# Side-chain replacements in a nanobody designed against NusB

The target was the transcription antitermination protein NusB from Pseudomonadota.

Target sequence: MPAQDNSSVRARQGARDLLIKALYQWQLGGHDREELLEQFALEPEYAQIDKRYFRELLAAVIANVTSLDSLITTQADRDVKTVDVIGRAVLLLGLEELNSRPDVPTKVVINEAVELAKRYGAPDCFRFVNAVLDKAAKVIKGRSPSVGGG

Starting nanobody, numbered sequentially along the chain: QLQLVESGGGLVQAGGSLRLSCTASGSTYIMGWFRQGPGKEREFVASIFWSGAMTVYADSVKGRFTISRDNAKNTLYLQMNSLKSEDTAVYYCAAWLASEGFGSIPHWGKGTRVTVSS

Predicted starting complex, target first:
């Protein structure tokens, strides 16, 4: 098994882990993207993560938050404001990956999100995250095996 | 009704240490500390998840304050070291329940006063 493939997988997993922490802090308020990037670059874990993946996804989630929140609302059939802060952070990241990272298989996006929800969320958070991302993957173009008309 | 009772405030010399406690009347999801200094708005200090897996600190206290919790006692702690006059404030315990959305107003304690003398 190639060492670069294992190293890349671990580096992306580390980036996702740090992204949940950054997105949680962002929701608390008081820090913009630039402040979060500066702060998290000082974390010891930063040396081992996929830094470009971290920076690009953080920026993309923040830039697209209105669209991502709307998608959460429709796929969860409830107002996104009723979703707990960790559930929302994990869903925002997962939905952004489904939308803009076709190189990451849908199953990987969902499995990684479920693991983050188990690690950081309330006990049932992972079930909710799994259900929402599974539904969203069916309606996001480029994630369905169906052609764009169906 | 979730109730939050803070304790541990007092007068302390600059450079000194103080430990605040907050006991909740039931289980909570996220707990945190906020403070309001003289003539200032209430500001975030630190927060911690029920599992302890994630802590967040304001830049002004990072490295000096440590948040922790004991879920068996429904108690939140704030260990404050290297205190400065700027840390003088009323410190408020805050909590969120797992059933509450991210935009919910937290449950607040009544506060405990910390005064740091020079």
């Amino acid at each position: 098994m190639p060492a670069q493939d294992n190293s890349s997988v671990r580096a992306r997993q580390g980036a996702r882990d740090l992204l949940i922490k950054a997105l949680y802090q962002w929701q608390l308020g008081g820090h913009d993207r630039e402040e979060l990037l500066e702060q998290f670059a000082l974390e010891p874990e930063y040396a081992q993560i996929d830094k470009r993946y971290f920076r690009e996804l953080l920026a993309a989630v923040i830039a697209n938050v209105t669209s991502l929140d709307s998608l959460i609302t429709t796929q969860a059939d409830r107002d996104v404001k009723t979703v707990d802060v960790i559930g929302r952070a994990v869903l925002l990241l997962g939905l952004e990956e489904l939308n803009s990272r076709p190189d990451v298989p849908t199953k990987v996006v969902i499995n990684e999100a479920v693991e983050l929800a188990k690690r950081y969320g309330a006990p049932d958070c992972f079930r909710f995250v799994n259900a929402v991302l599974d539904k969203a993957a069916k309606v996001i173009k480029g994630r369905s095996p169906s052609v764009g008309g169906g | 009704q979730l109730q939050l009772v803070e304790s541990g405030g007092g007068l302390v010399q600059a450079g000194g240490s103080l430990r605040l406690s907050c006991t909740a009347s039931g289980s909570t999801y996220i707990m945190g500390w906020f403070r309001q200094g003289p003539g200032k708005e209430r500001e975030f200090v630190a927060s911690i998840f029920w599992s302890g897996a994630m802590t967040v600190y304001a830049d002004s206290v990072k490295g000096r304050f440590t948040i922790s919790r004991d879920n068996a006692k429904n108690t939140l702690y704030l260990q404050m070291n290297s205190l400065k006059s700027e840390d003088t404030a009323v410190y408020y315990c805050a909590a969120w329940l797992a059933s509450e959305g991210f935009g919910s107003i937290p449950h607040w304690g009544k506060g405990t006063r910390v005064t740091v003398s020079s």

Structures and outcomes were computed rather than measured, with binding assessed from the interfaces of modelled complexes.

## 1. M54I

The first candidate carried M54I in the binder's second complementarity-determining region (CDR2). No contacts could be assigned to M54, because the starting design had no reliable placement on NusB. With M54I, the predicted association seemed to deteriorate. The candidate's placement was also uncertain, so contacts could not explain the result. The starting design remained the template, the best design so far and the basis for the next candidate.

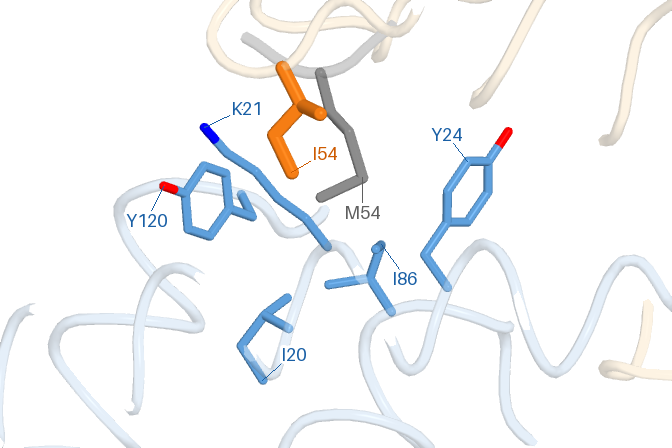
M54I near target I20, K21, Y24, I86 and Y120, with the old side chain gray, the new one orange and target residues blue. Here and below, any dashes link polar atoms that lie close in one sampled model; the text goes by what most predictions agree on, which may be fewer bonds.

## 2. F49L

F49L exchanged an aromatic CDR2 residue, whose partners were likewise unknown, for a smaller aliphatic one. The replacement greatly improved predicted binding. The nanobody now took up a defined position, with L49 against target I86 and Y120. Leucine probably suited this hydrophobic patch, although its contacts did not reveal why phenylalanine had fared worse. This candidate became the template.

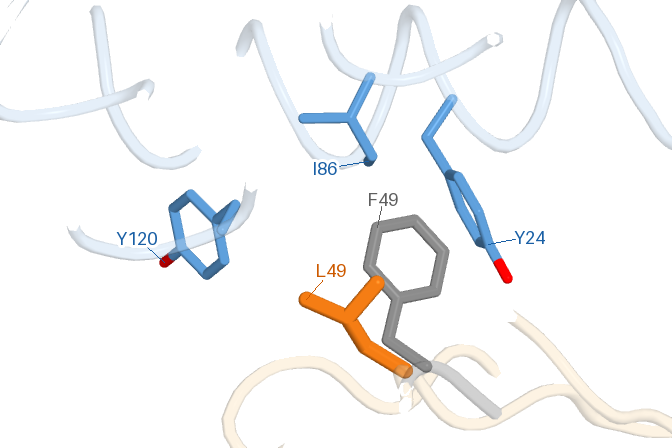
F49L with target Y24, I86 and Y120.

## 3. M54Q+V56T

M54Q+V56T made two residues in and beside CDR2 more polar. Binder M54 had rested against target K21, Y24 and Y120, and binder V56 against target Y24 and Q25. The variant was predicted to be a far worse binder than the template. It could no longer be placed reliably, perhaps because target Y24 needed nonpolar neighbours. The two effects could not be separated, and neither replacement was kept.

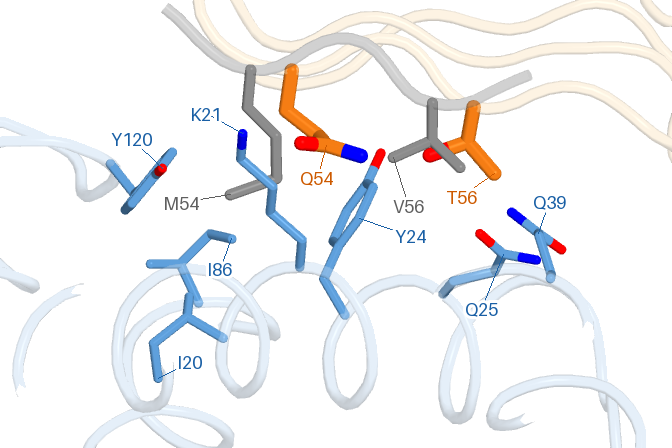
M54Q+V56T among target residues including K21, Y24, Q25 and Y120.

## 4. S51N+E100D

S51N+E100D altered CDR2 and CDR3, where S51 had only grazed target R119 and E100 had only grazed target D84. Predicted affinity improved. Binder N51 formed a hydrogen bond to the backbone of target R119, while D100 remained marginal. Elsewhere, binder W50 gained a hydrogen bond to the backbone of target Y120, and the backbone of binder Y57 lost one to target Q39. Asparagine's longer reach may have helped, but neither replacement was tested alone. Both entered the template.

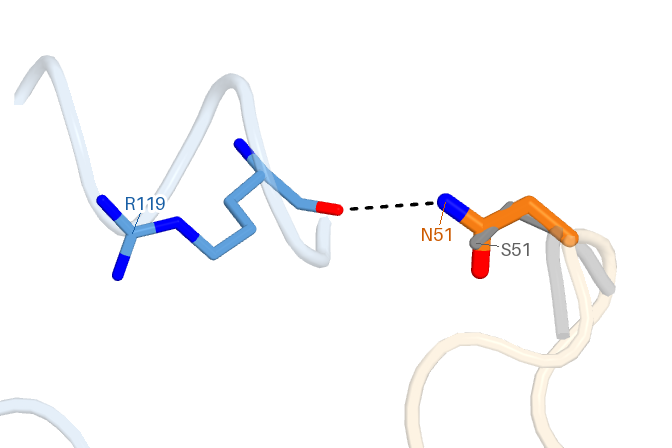
S51N beside target R119.

## 5. G101T

G101T put a branched side chain on a CDR3 glycine that had skimmed target K81 through D84. Relative to the template, it was predicted to be strongly detrimental. T101 lay against target K81 and T82 and hydrogen-bonded to the K81 backbone, and binder Y57 regained its bond to target Q39. These added contacts did not explain the loss. Glycine may have allowed a loop shape that threonine strained, and it was retained.

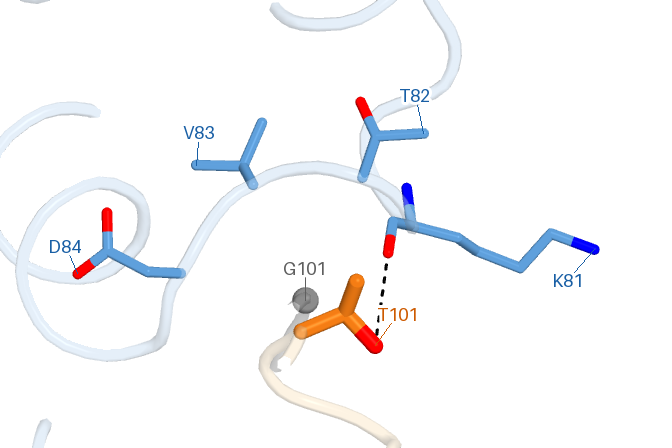
G101T with target K81, T82, V83 and D84.

## 6. S47Y+G101E

S47Y+G101E enlarged two small binder residues. S47, at the edge of CDR2, had touched and hydrogen-bonded to target Y24, while G101 had lightly met target K81 through D84. The pair was a large loss for predicted binding, and no dependable arrangement of the complex emerged. Tyrosine may have crowded target Y24, or glutamate may have distorted CDR3 or been repelled by target D84. The template was unchanged.

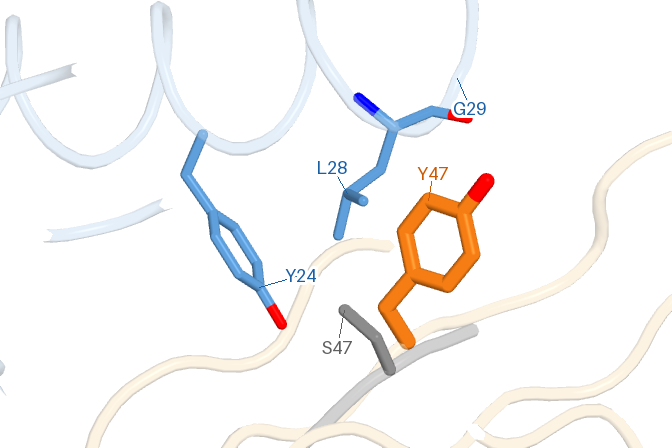
S47Y with target Y24, L28 and G29.

## 7. Y29R

Y29R replaced a CDR1 tyrosine that had nestled against target D84, I86, G121 and A122, with hydrogen bonds to D84 and the A122 backbone. With Y29R, the modelled association seemed to deteriorate sharply. Arginine still met target G121 and A122 and bonded to the Y120 and G121 backbones, but it left D84 and I86. Binder W50 lost its bond to target Y120, while binder F44 gained contact with target G29. A flexible, charged chain was probably a poor substitute for the ring, and Y29 stayed.

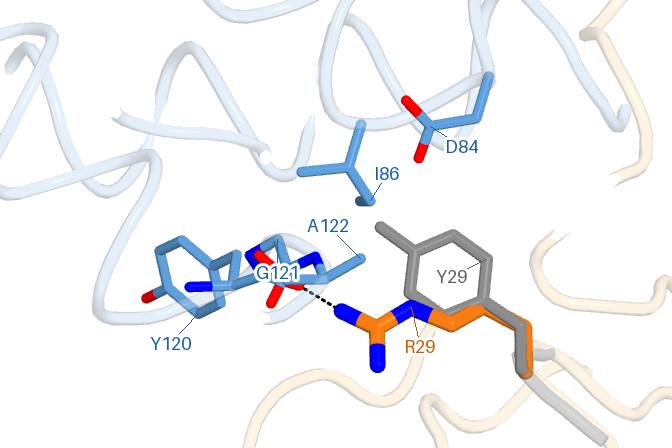
Y29R with target D84, I86, Y120, G121 and A122.

## 8. I105F

I105F introduced an aromatic ring late in CDR3, where isoleucine had made no lasting contact with NusB. The replacement merited a look, because it improved predicted binding. F105 reached target L28, and binder W96 gained contact with target V85. The larger side chain probably extended the hydrophobic interface and may have helped seat the loop. This candidate became the template.

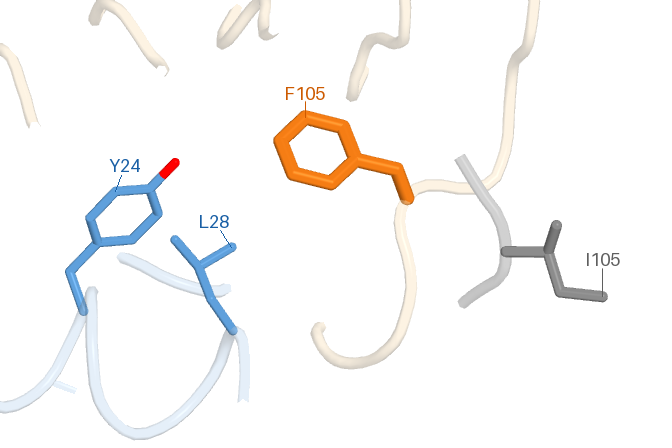
I105F with target Y24 and L28, the old binder superimposed on the new pose.

## 9. D100V

D100V made a CDR3 residue nonpolar, where aspartate had only brushed target V83 and D84. The variant was predicted to be a much poorer binder than the template. V100 made little contact, and the backbones of binder F102 and G103 formed new hydrogen bonds with that of target K81. Binder W96 and F105 lost their contacts with target V85 and L28, respectively. This suggested that aspartate acted indirectly, through loop shape. D100 was kept.

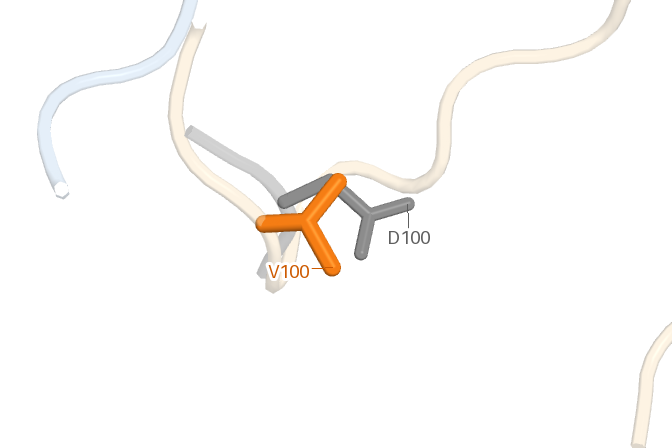
D100V, with no target residue close enough to be drawn.

## 10. I30R+L49F

I30R+L49F changed CDR1 and CDR2 together. Binder I30 had leaned on target Y24 and I86, and binder L49 on target I86 and Y120. Predicted affinity was greatly reduced. R30 kept only target Y24, while F49 met target Y24 and I86. Binder Y29 lost contact with target I86 and its bond to A122, and binder W96 left target L28. A charge among hydrophobic residues was a plausible cause, though this candidate alone could not establish it. The template stood.

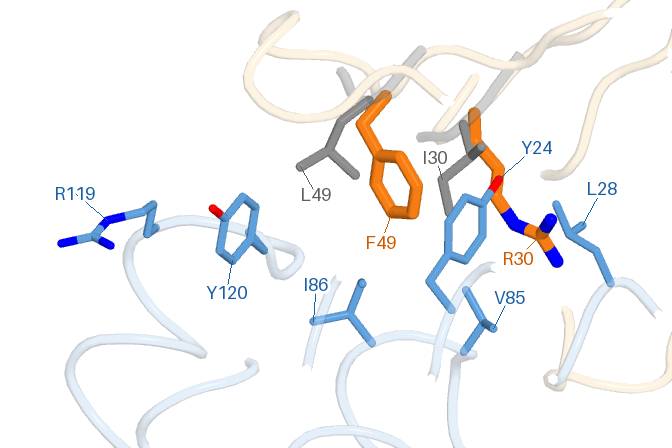
I30R+L49F among target residues including Y24, L28, I86 and Y120.

## 11. F102Q

F102Q substituted an amide for a CDR3 ring that had lain among target V80, K81, V85 and R88. The F102 backbone had also hydrogen-bonded to that of target V83. Relative to the template, the replacement was expected to be highly detrimental to binding. Q102 kept that bond and added others to target R88 and the V80 and K81 backbones, but it packed only against K81 and R88. Polar bonds, which compete with water, apparently could not repay the lost nonpolar contact. F102 was retained.

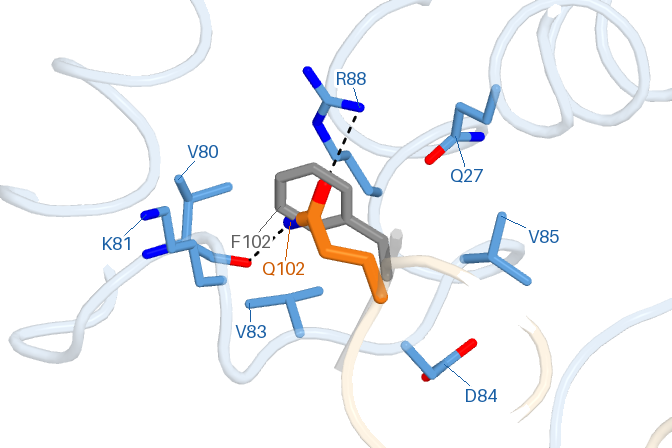
F102Q among target residues including V80, K81, V83, V85 and R88.

## 12. Y29F+G103A

Y29F+G103A removed a hydroxyl from CDR1 and added a methyl to CDR3. Binder Y29 had hydrogen-bonded to target D84 and A122 and also touched I86 and G121, while binder G103 had scarcely met target Q27. The pair was roughly binding-neutral in the prediction. F29 preserved the ring's packing without its hydrogen bonds, and A103 grazed target K81. Binder M54 gained contacts with target I20 and I86, whereas binder W96 and F105 left target V85 and L28. The ring seemed more important than its hydroxyl, although opposing effects may have cancelled. Neither replacement was carried forward.

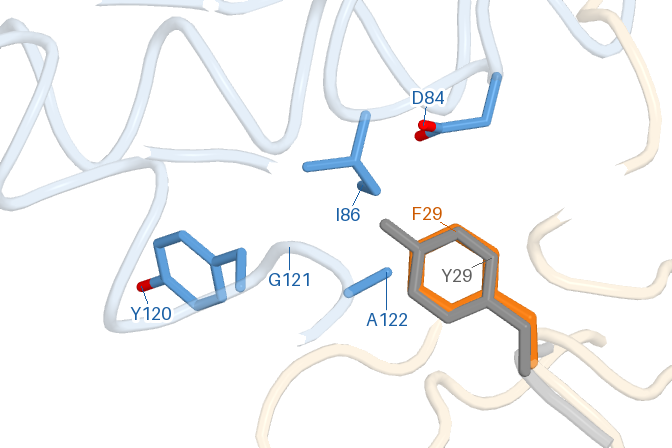
Y29F with target D84, I86, Y120, G121 and A122.

## 13. W50F

W50F replaced a CDR2 tryptophan that, in this template, had hydrogen-bonded to the backbone of target G121. With W50F, the computed association seemed to deteriorate severely. F50 only skirted target Y120, G121 and A122. Binder D59 gained contact with target Q39, but binder W96 and F105 parted from target V85 and L28. Phenylalanine lacks both the indole NH donor and some of tryptophan's bulk, either of which may have mattered. W50 stayed.

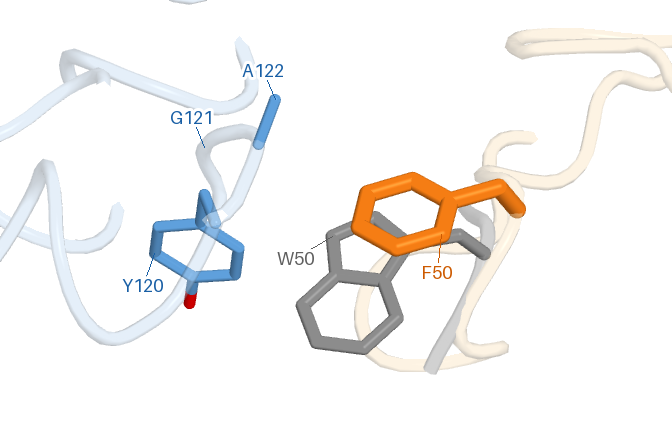
W50F with target Y120, G121 and A122.

## 14. L49F

L49F alone restored the starting residue in CDR2, where leucine had contacted target I86 and Y120. The replacement left predicted binding about the same. F49 kept both partners and added target Y24, and binder Y29 gained a hydrogen bond to the target Y120 backbone. Leucine's earlier advantage therefore appeared to depend on context, perhaps fading once other replacements had steadied the interface. The result also implicated I30R in the loss seen with candidate 10. The template kept L49.

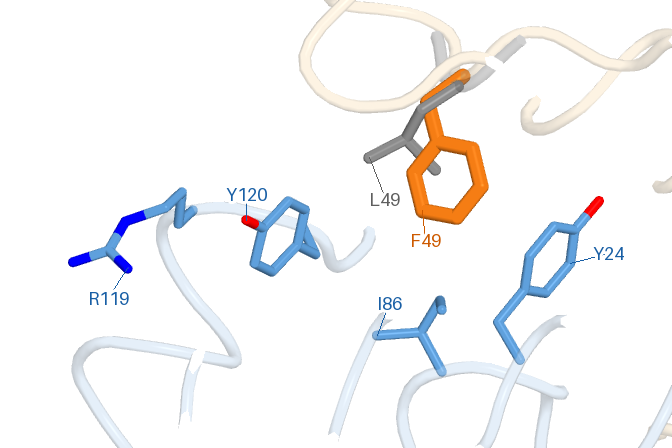
L49F with target Y24, I86, R119 and Y120.

## 15. F105Y

F105Y added a hydroxyl to the CDR3 ring that had rested on target L28. The variant was predicted to be a worse binder than the template. Y105 found no persistent partner, binder W50 lost its bond to target G121, and binder W96 left target V85. The polar hydroxyl probably suited the leucine surface poorly, and F105 was kept.

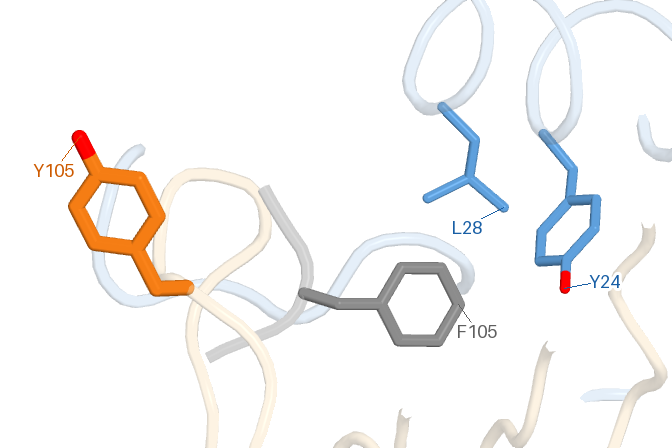
F105Y with target Y24 and L28.

## 16. D100G

D100G removed the CDR3 side chain that had made only glancing contact with target V83 and D84. Predicted affinity was sharply reduced. G100 hardly met target D84. As with valine, binder F102 gained a backbone bond with target K81, while binder W96 and F105 left target V85 and L28. That two dissimilar replacements behaved alike supported a role for aspartate in shaping the loop. The template was unchanged.

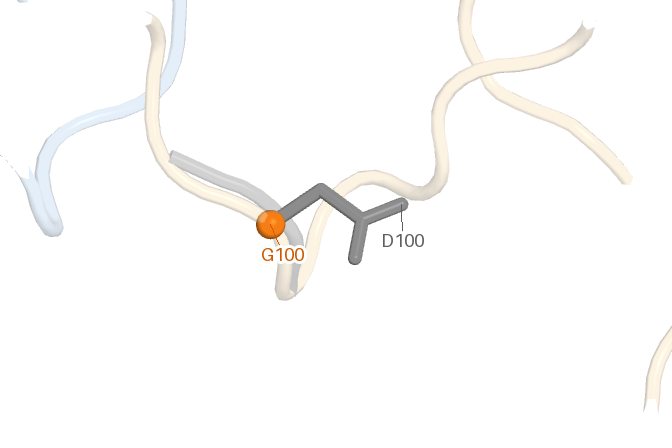
D100G, with no target residue near enough to appear.

## 17. F102E

F102E placed an acid in CDR3, where phenylalanine had contacted target V80, K81, V85 and R88 and shared a backbone hydrogen bond with V83. It was a large loss for predicted binding. E102 retained only a faint contact with target K81. Despite the nearby positive charges, this site apparently called for a hydrophobic ring, as glutamine had also suggested. The replacement was not adopted.

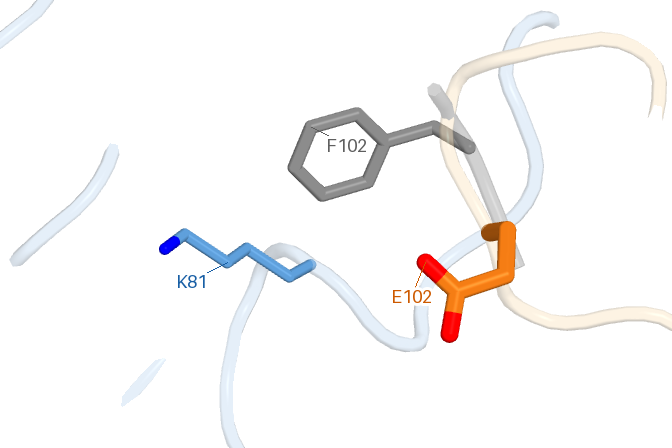
F102E with target K81, the old binder superimposed on the new pose.

## The resulting design and the preferences of NusB

The best design overall was candidate 8, carrying F49L+S51N+E100D+I105F. It was predicted to bind far better than the start, and its interface was modelled with confidence.

Final sequence: QLQLVESGGGLVQAGGSLRLSCTASGSTYIMGWFRQGPGKEREFVASILWNGAMTVYADSVKGRFTISRDNAKNTLYLQMNSLKSEDTAVYYCAAWLASDGFGSFPHWGKGTRVTVSS

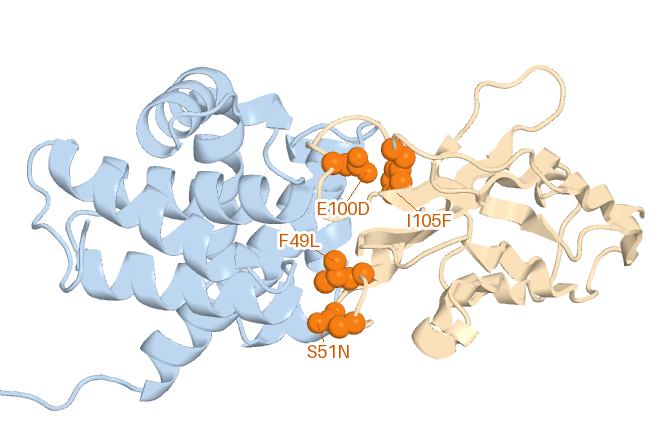
The whole final complex, with the target pale blue, the binder pale orange and side chains differing from the start as orange spheres.

The predictions favored a largely hydrophobic binder face against the NusB helices. Binder I30, M54, V56 and W96 surrounded target Y24, to which the small binder residue S47 hydrogen-bonded. Binder F44, W96 and F105 covered target L28. Binder position 49 met target I86 and Y120, with leucine preferred at first and phenylalanine comparable later. Aromatic rings were favored at binder position 29, against target D84 and I86, and at 102, among target V80, K81, V85 and R88.

Around this core, the models favored hydrogen-bonding side chains, with binder W50 and N51 reaching the target backbone at G121 and R119. Binder K62, never varied, formed a salt bridge with target E43. Binder D100 and G101 were preferred despite minimal contact, probably for their effect on CDR3 shape.

The predictions argued against arginine at binder position 29 or 30, phenylalanine at 50, valine or glycine at 100, added bulk at 101, polar or acidic side chains at 102, and a ring hydroxyl at 105. Bulk at 47 and polarity at 54 and 56 also looked unfavorable, though only in paired replacements. Extra hydrogen bonds were not rewarded when they came at the cost of hydrophobic packing.